# Substitutions in a minibinder for a YdhG-like protein

The target is a YdhG-like domain-containing protein from Bacteroidota.

Target sequence: MNIPETIETFLSRYDAQVSSNAHLLRELVLQNLPQVQEQLDVSAKMIGYCYGQKYSELICMLIPSQKGLKLGFYKGVDLPDPHHLLKGNGKISRYVEIKTVEDIEKAALQTMLAEALKTYHNRNIQS

Starting binder sequence: MEDSPGLKIRKNKDGTYTIEISAPDDTWEFPSYLFDLLDMAKNTKDPGLRESIIKFIEKHAPDSILIQQFLKNLFN

The structures and effects described here are predictions from a structural model and have not been checked by experiment.

## Variant 1: L66I

Each variant is compared with the parent sequence, the best binder so far. Binder L66, in helix 3, touches target Q39 and C50. What does isoleucine do there?

Result: Predicted binding is essentially unchanged, so the parent sequence stays. I66 keeps target Q39 and trades C50 for D41, suggesting that either hydrophobic shape fits.

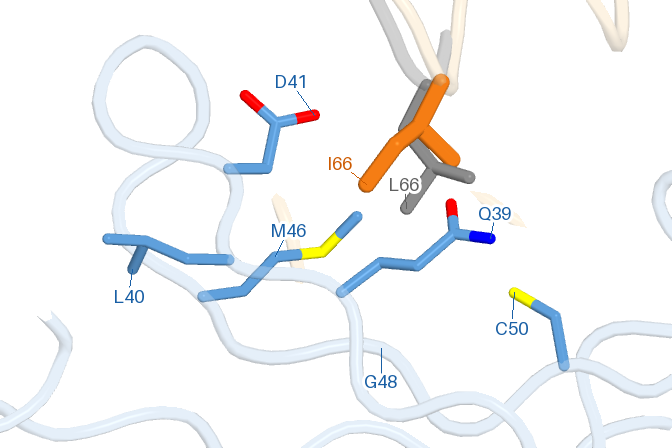
L66I near target Q39, D41 and C50, with the old side chain gray, the new one orange and target residues blue. Only one of the repeated predictions is pictured each time, with dashes for its possible hydrogen bonds; only those that persist from model to model count as bonds in the text.

## Variant 2: D39N

Binder D39, in helix 1, hydrogen-bonds to target Y55 and touches Y55 and I92. What happens without its charge?

Result: The substitution has little predicted effect and is not kept. N39 makes the same contacts, so hydrogen bonding probably matters more than charge.

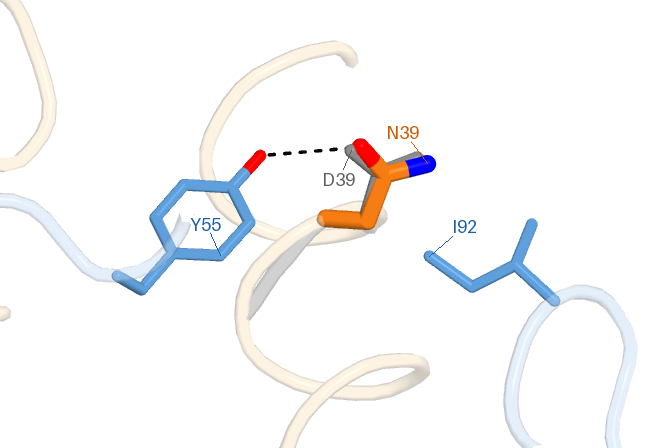
D39N with target Y55 and I92.

## Variant 3: L38I

Binder L38, in helix 1, rests against target Y55. How does its isomer compare?

Result: L38I is predicted to diminish binding and is dropped. I38 still meets target Y55, but binder W28 moves from target A44 and K45 to S65, G68 and L69. Branching next to the backbone may suit this helical position poorly.

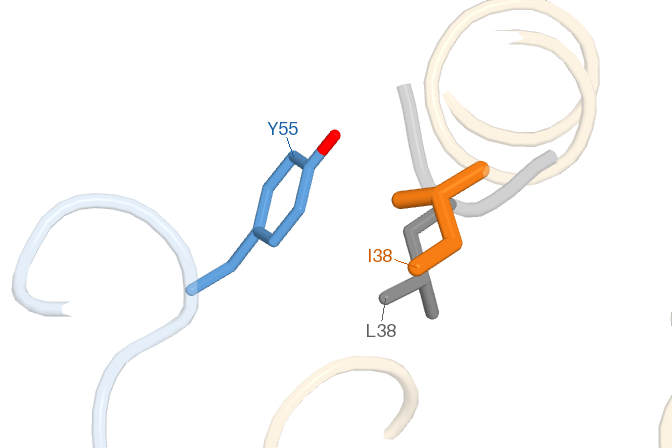
L38I beside target Y55.

## Variant 4: W28F

Binder W28, in helix 1, touches target A44 and K45 and hydrogen-bonds to the A44 backbone. What follows from a smaller ring with no hydrogen-bond donor?

Result: Predicted binding is stronger, and this variant becomes the parent sequence. F28 has no lasting contact with the target, but binder E29 now lies against target S65 and K70 and hydrogen-bonds to S65. The smaller ring may let this end of the helix settle better.

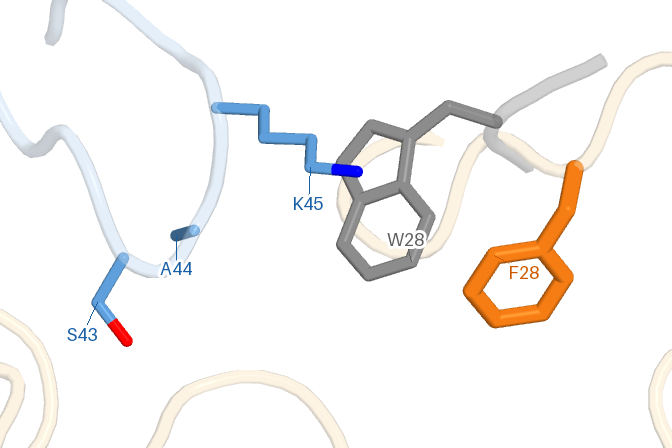
W28F with target S43, A44 and K45.

## Variant 5: E29K

Binder E29, in helix 1, touches target I63, hydrogen-bonds to S65 and forms a salt bridge with K70. What does reversing its charge do?

Result: E29K is predicted to destabilize the complex greatly and is discarded. K29 makes no persistent contact, and binder P31 loses target M46. Repulsion between the new lysine and target K70 is a likely cause.

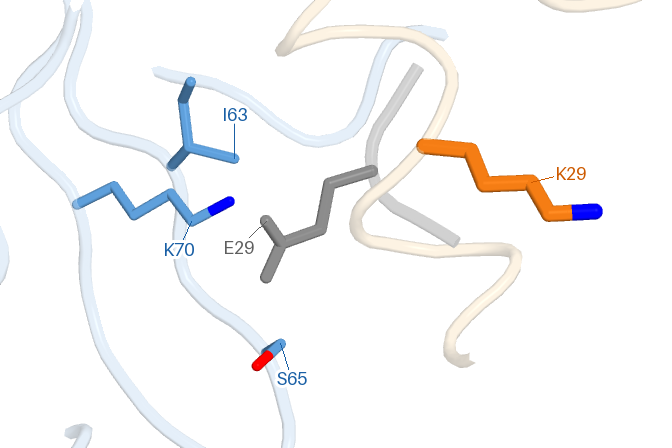
E29K with target I63, S65 and K70.

## Variant 6: Q69M

Binder Q69, in helix 3, lies against target Q53. How does a nonpolar side chain of similar length fare?

Result: Predicted binding holds level, and the parent sequence remains. M69 also touches target Q53, a contact that apparently needs no amide.

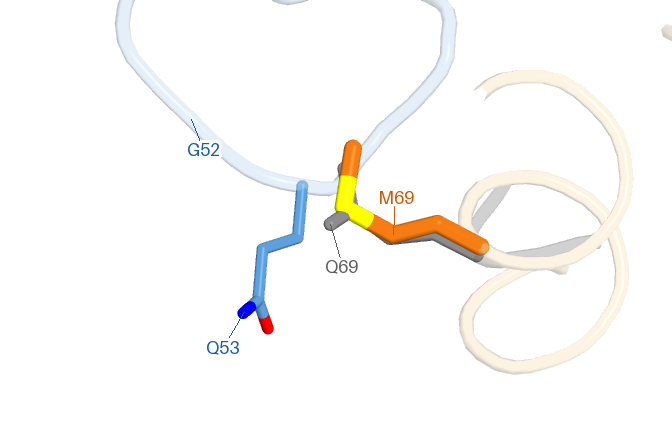
Q69M near target G52 and Q53.

## Variant 7: Q69R

What if binder Q69, next to target Q53, becomes a longer, positively charged arginine?

Result: No real change in binding is predicted, and Q69 stays. R69 adds a hydrogen bond to target Q53, perhaps worth little because water competes for the same groups.

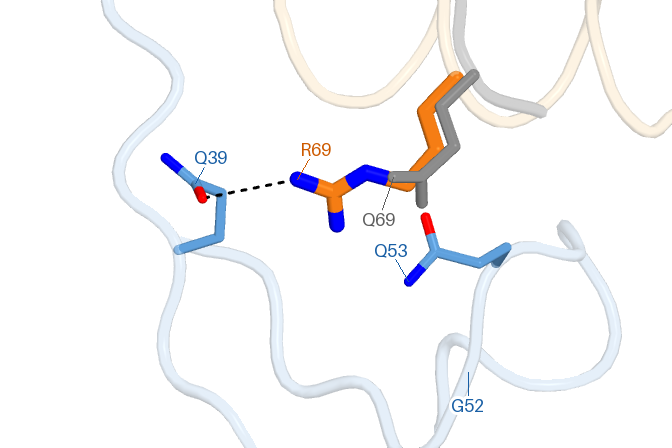
Q69R near target Q39, G52 and Q53.

## Variant 8: E2S

Binder E2, in the N-terminal loop, has no regular partner on the target. What does a small, neutral serine do?

Result: The complex is predicted to be about as stable, and E2S is set aside. S2 is also unengaged. Binder S32 gains a hydrogen bond to target K70 while binder E29 loses the one to target S65, with no evident net effect.

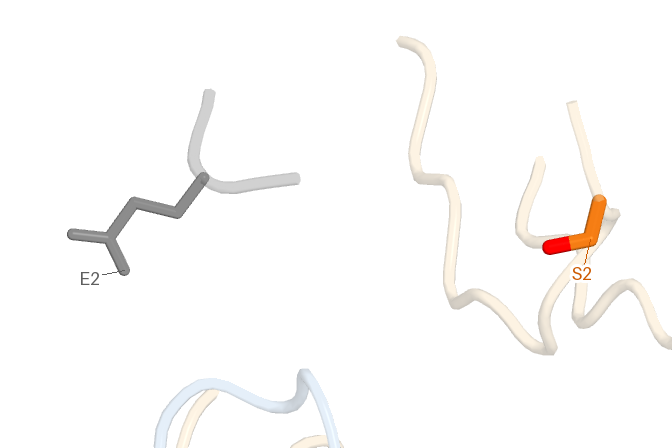
E2S, with the old binder superimposed on the new pose and no target residue near enough to draw.

## Variant 9: E2D

What if the unengaged binder E2 is shortened but keeps its charge?

Result: Predicted binding is similar, so the parent sequence stands. D2 likewise stays off the target, which probably explains the indifference.

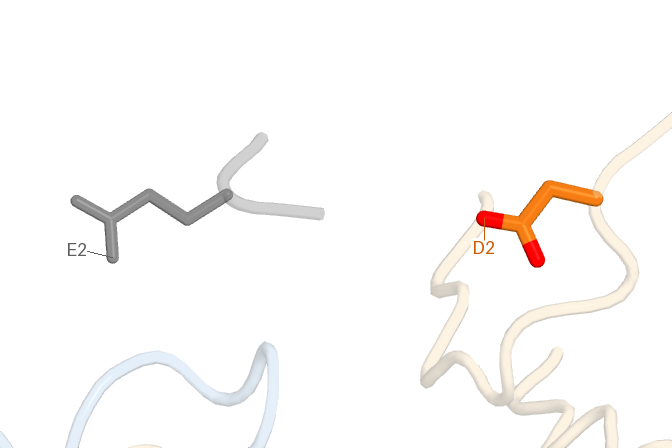
E2D, with the old binder overlaid on the new pose and no target residue within drawing range.

## Variant 10: Y33S

Binder Y33, in helix 1, hydrogen-bonds to target N89. What happens when serine carries the hydroxyl instead?

Result: Predicted binding is much weaker, and Y33 is retained. S33 loses touch with the target, and the binder changes position. Serine is probably too short to reach target N89, and losing the ring may also unsettle the helix.

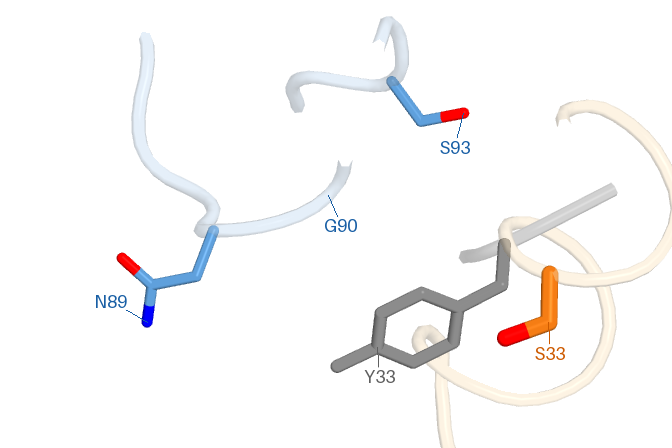
Y33S with target N89, G90 and S93.

## Variant 11: E29L

Binder E29 contacts target I63, S65 and K70. How does an uncharged, hydrophobic leucine compare?

Result: E29L is predicted to leave binding about the same and is not adopted. L29 holds none of those contacts, so the salt bridge appears dispensable. This suggests that the penalty for E29K comes from the added positive charge.

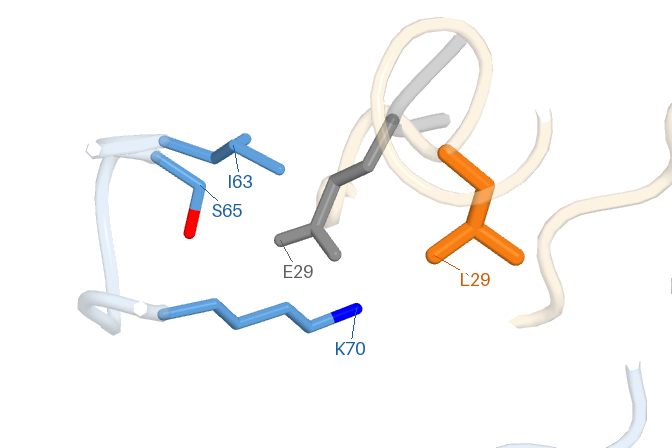
E29L with target I63, S65 and K70.

## Variant 12: F70D

Binder F70, in helix 3, nestles against target Q53, K54, Y55 and L58. What does a small acidic residue do here?

Result: The substitution is predicted to diminish binding sharply and is rejected. The binder repositions, and D70 hydrogen-bonds to target S56 but loses Q53 and L58. A charged group is probably a poor replacement for a ring covering this partly hydrophobic patch.

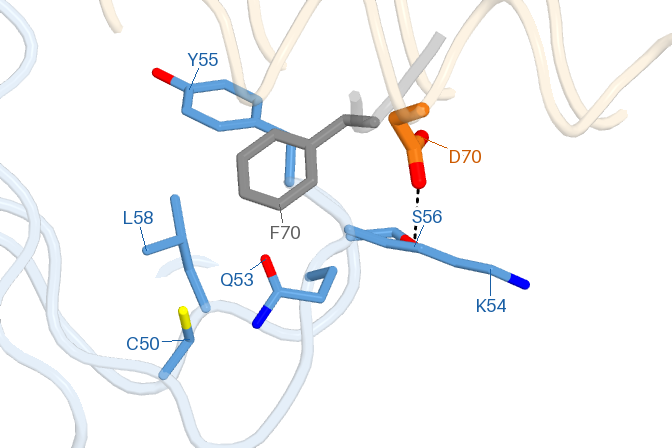
F70D among target Q53, K54, Y55, S56 and L58.

## Variant 13: D36Q

Binder D36, in helix 1, touches target G90 and K91 and hydrogen-bonds to S93 and the backbone of K91, I92 and S93. How does a longer, neutral glutamine fare?

Result: A large destabilization of the complex is predicted, so D36 stays. Q36 touches only target K91, the hydrogen bonds vanish and the binder sits differently. A short carboxylate likely fits this loop's backbone NH groups in a way glutamine cannot.

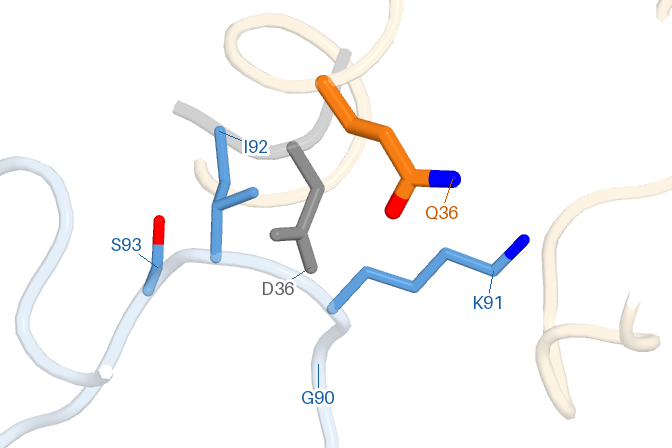
D36Q with target G90, K91, I92 and S93.

## Variant 14: K42F

Binder K42, in helix 1, lies along target Y55. What happens with an aromatic ring in its place?

Result: Predicted binding is weaker, and the parent sequence is kept. F42 does not settle on the target, and binder D39 loses its hydrogen bond to target Y55. The rigid ring may disturb a spot that flexible lysine fits.

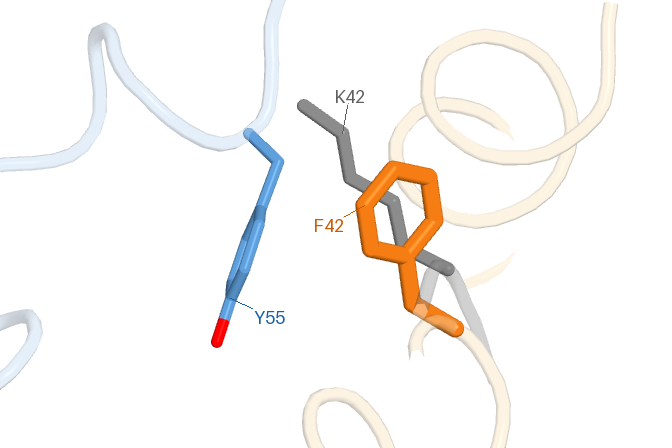
K42F beside target Y55.

## Variant 15: N76Q

Binder N76, the last residue, hydrogen-bonds through its backbone to target K54. Does a longer amide side chain matter?

Result: Predicted binding is unaffected, and N76 remains. Q76 only grazes target K54, so this terminal contact probably contributes little.

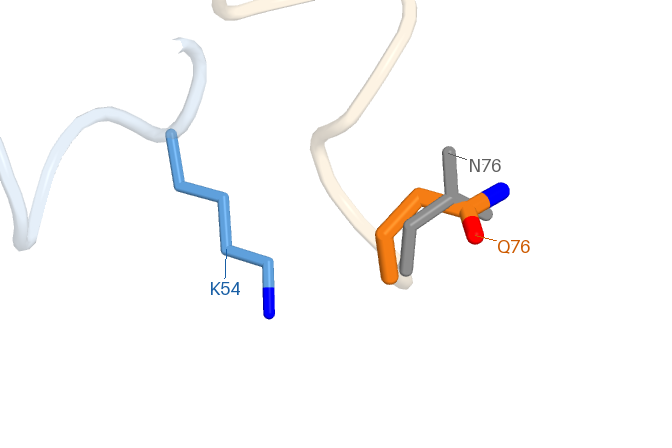
N76Q near target K54.

## Variant 16: E2V

Binder E2 lies outside the interface. What does hydrophobic valine do there?

Result: E2V makes no appreciable difference to predicted binding and is passed over. V2 forms no lasting contact, consistent with a loose terminus.

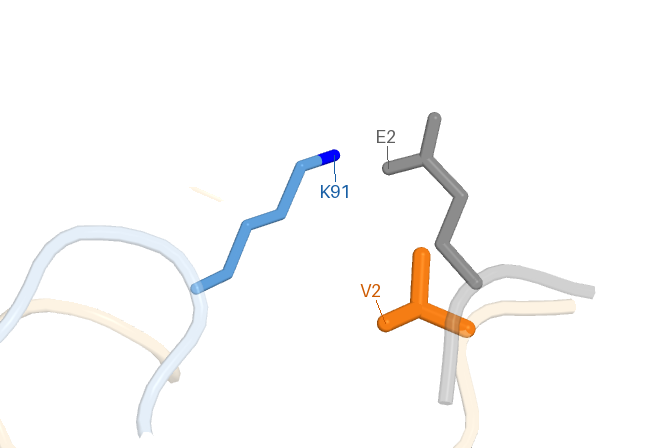
E2V with target K91.

## Variant 17: L38M

How does unbranched methionine compare with binder L38 against target Y55?

Result: The complex is predicted to be comparably stable, so L38 stays. M38 keeps the contact with target Y55. Unlike isoleucine, neither leucine nor methionine branches next to the backbone, which may explain why both fit.

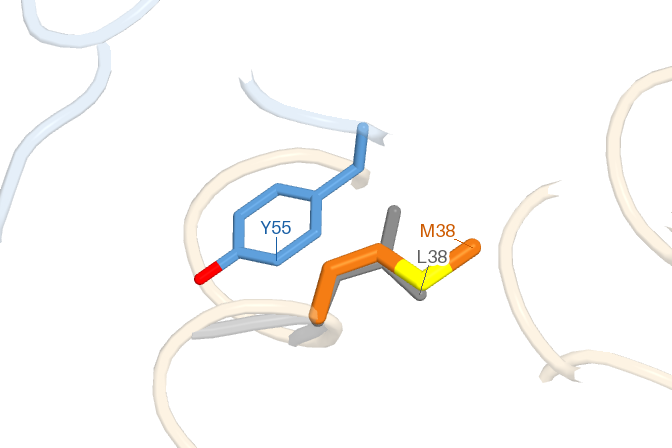
L38M beside target Y55.

## Variant 18: P31V

Binder P31, in helix 1, touches target M46 and I63. What follows when valine replaces its ring?

Result: P31V is predicted to boost binding and joins W28F in the parent sequence. V31 keeps target M46, and the binder reseats itself. Binder T27 and F28 now reach target I63, and binder D26 takes over from E29 in the salt bridge with target K70. Valine restores a backbone NH, which may let the start of the helix adopt a better-fitting shape.

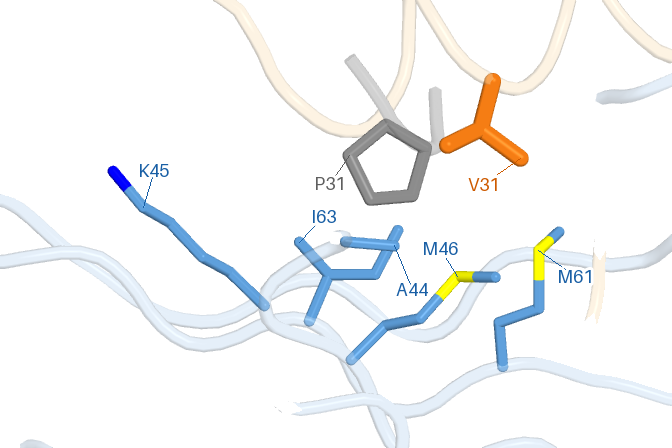
P31V with target M46, M61 and I63.

## Variant 19: I65V

Binder I65, in helix 3, hydrogen-bonds through its backbone to target D41. What does trimming the side chain do?

Result: Predicted binding stays much the same, and I65V is not carried forward. V65 keeps the bond, as expected for a main-chain contact.

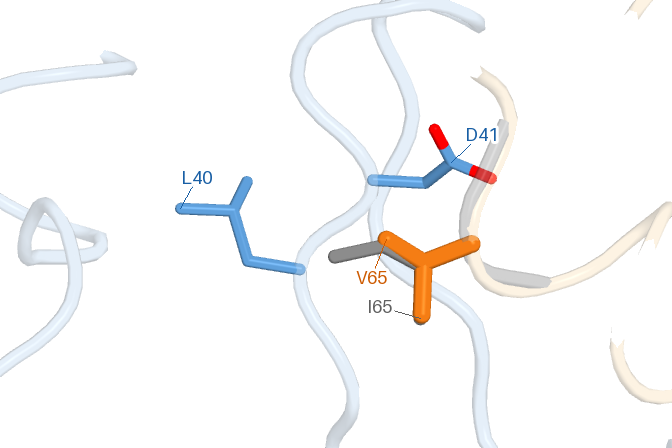
I65V near target L40 and D41.

## The final design

The best design carries W28F and P31V, and its predicted binding is stronger than that of the starting binder.

Final sequence: MEDSPGLKIRKNKDGTYTIEISAPDDTFEFVSYLFDLLDMAKNTKDPGLRESIIKFIEKHAPDSILIQQFLKNLFN

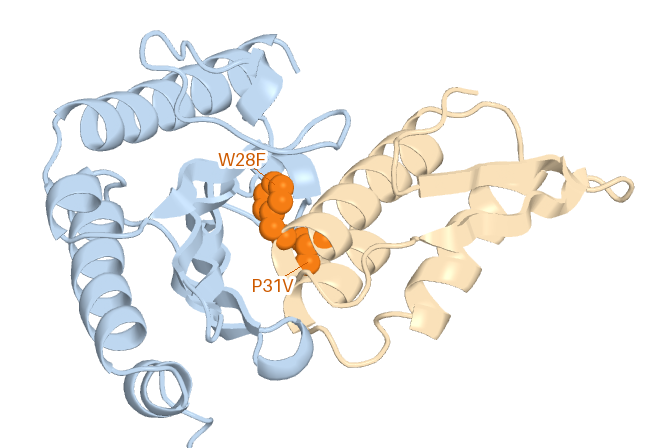
The final complex, with the target pale blue, the binder pale orange and the side chains changed by W28F and P31V as orange spheres.

## What this target wants from a binder

The predictions favor hydrophobic cover around target Y55 and L58. Binder F70 supplies it along with F35, which is never varied here and also reaches target M61 and Y74. Around target Y55, they favor leucine or methionine at binder position 38, aspartate or asparagine at 39, and lysine over phenylalanine at 42. The main polar anchor appears to be binder D36, whose short acidic side chain meets the backbone of target K91 and I92.

Early in helix 1, the predictions favor binder V31 against target M46 and binder F28, which in the final model lies against target I63, G72, S93, R94 and Y95. They also favor tyrosine over serine at binder position 33, although its bond to target N89 is absent from the final model. Binder positions 2, 65, 66, 69 and 76 tolerate the substitutions tried.

The changes predicted to be most worth avoiding in the binder are a positive charge at 29, serine at 33, glutamine at 36 and aspartate at 70, followed by isoleucine at 38 and phenylalanine at 42.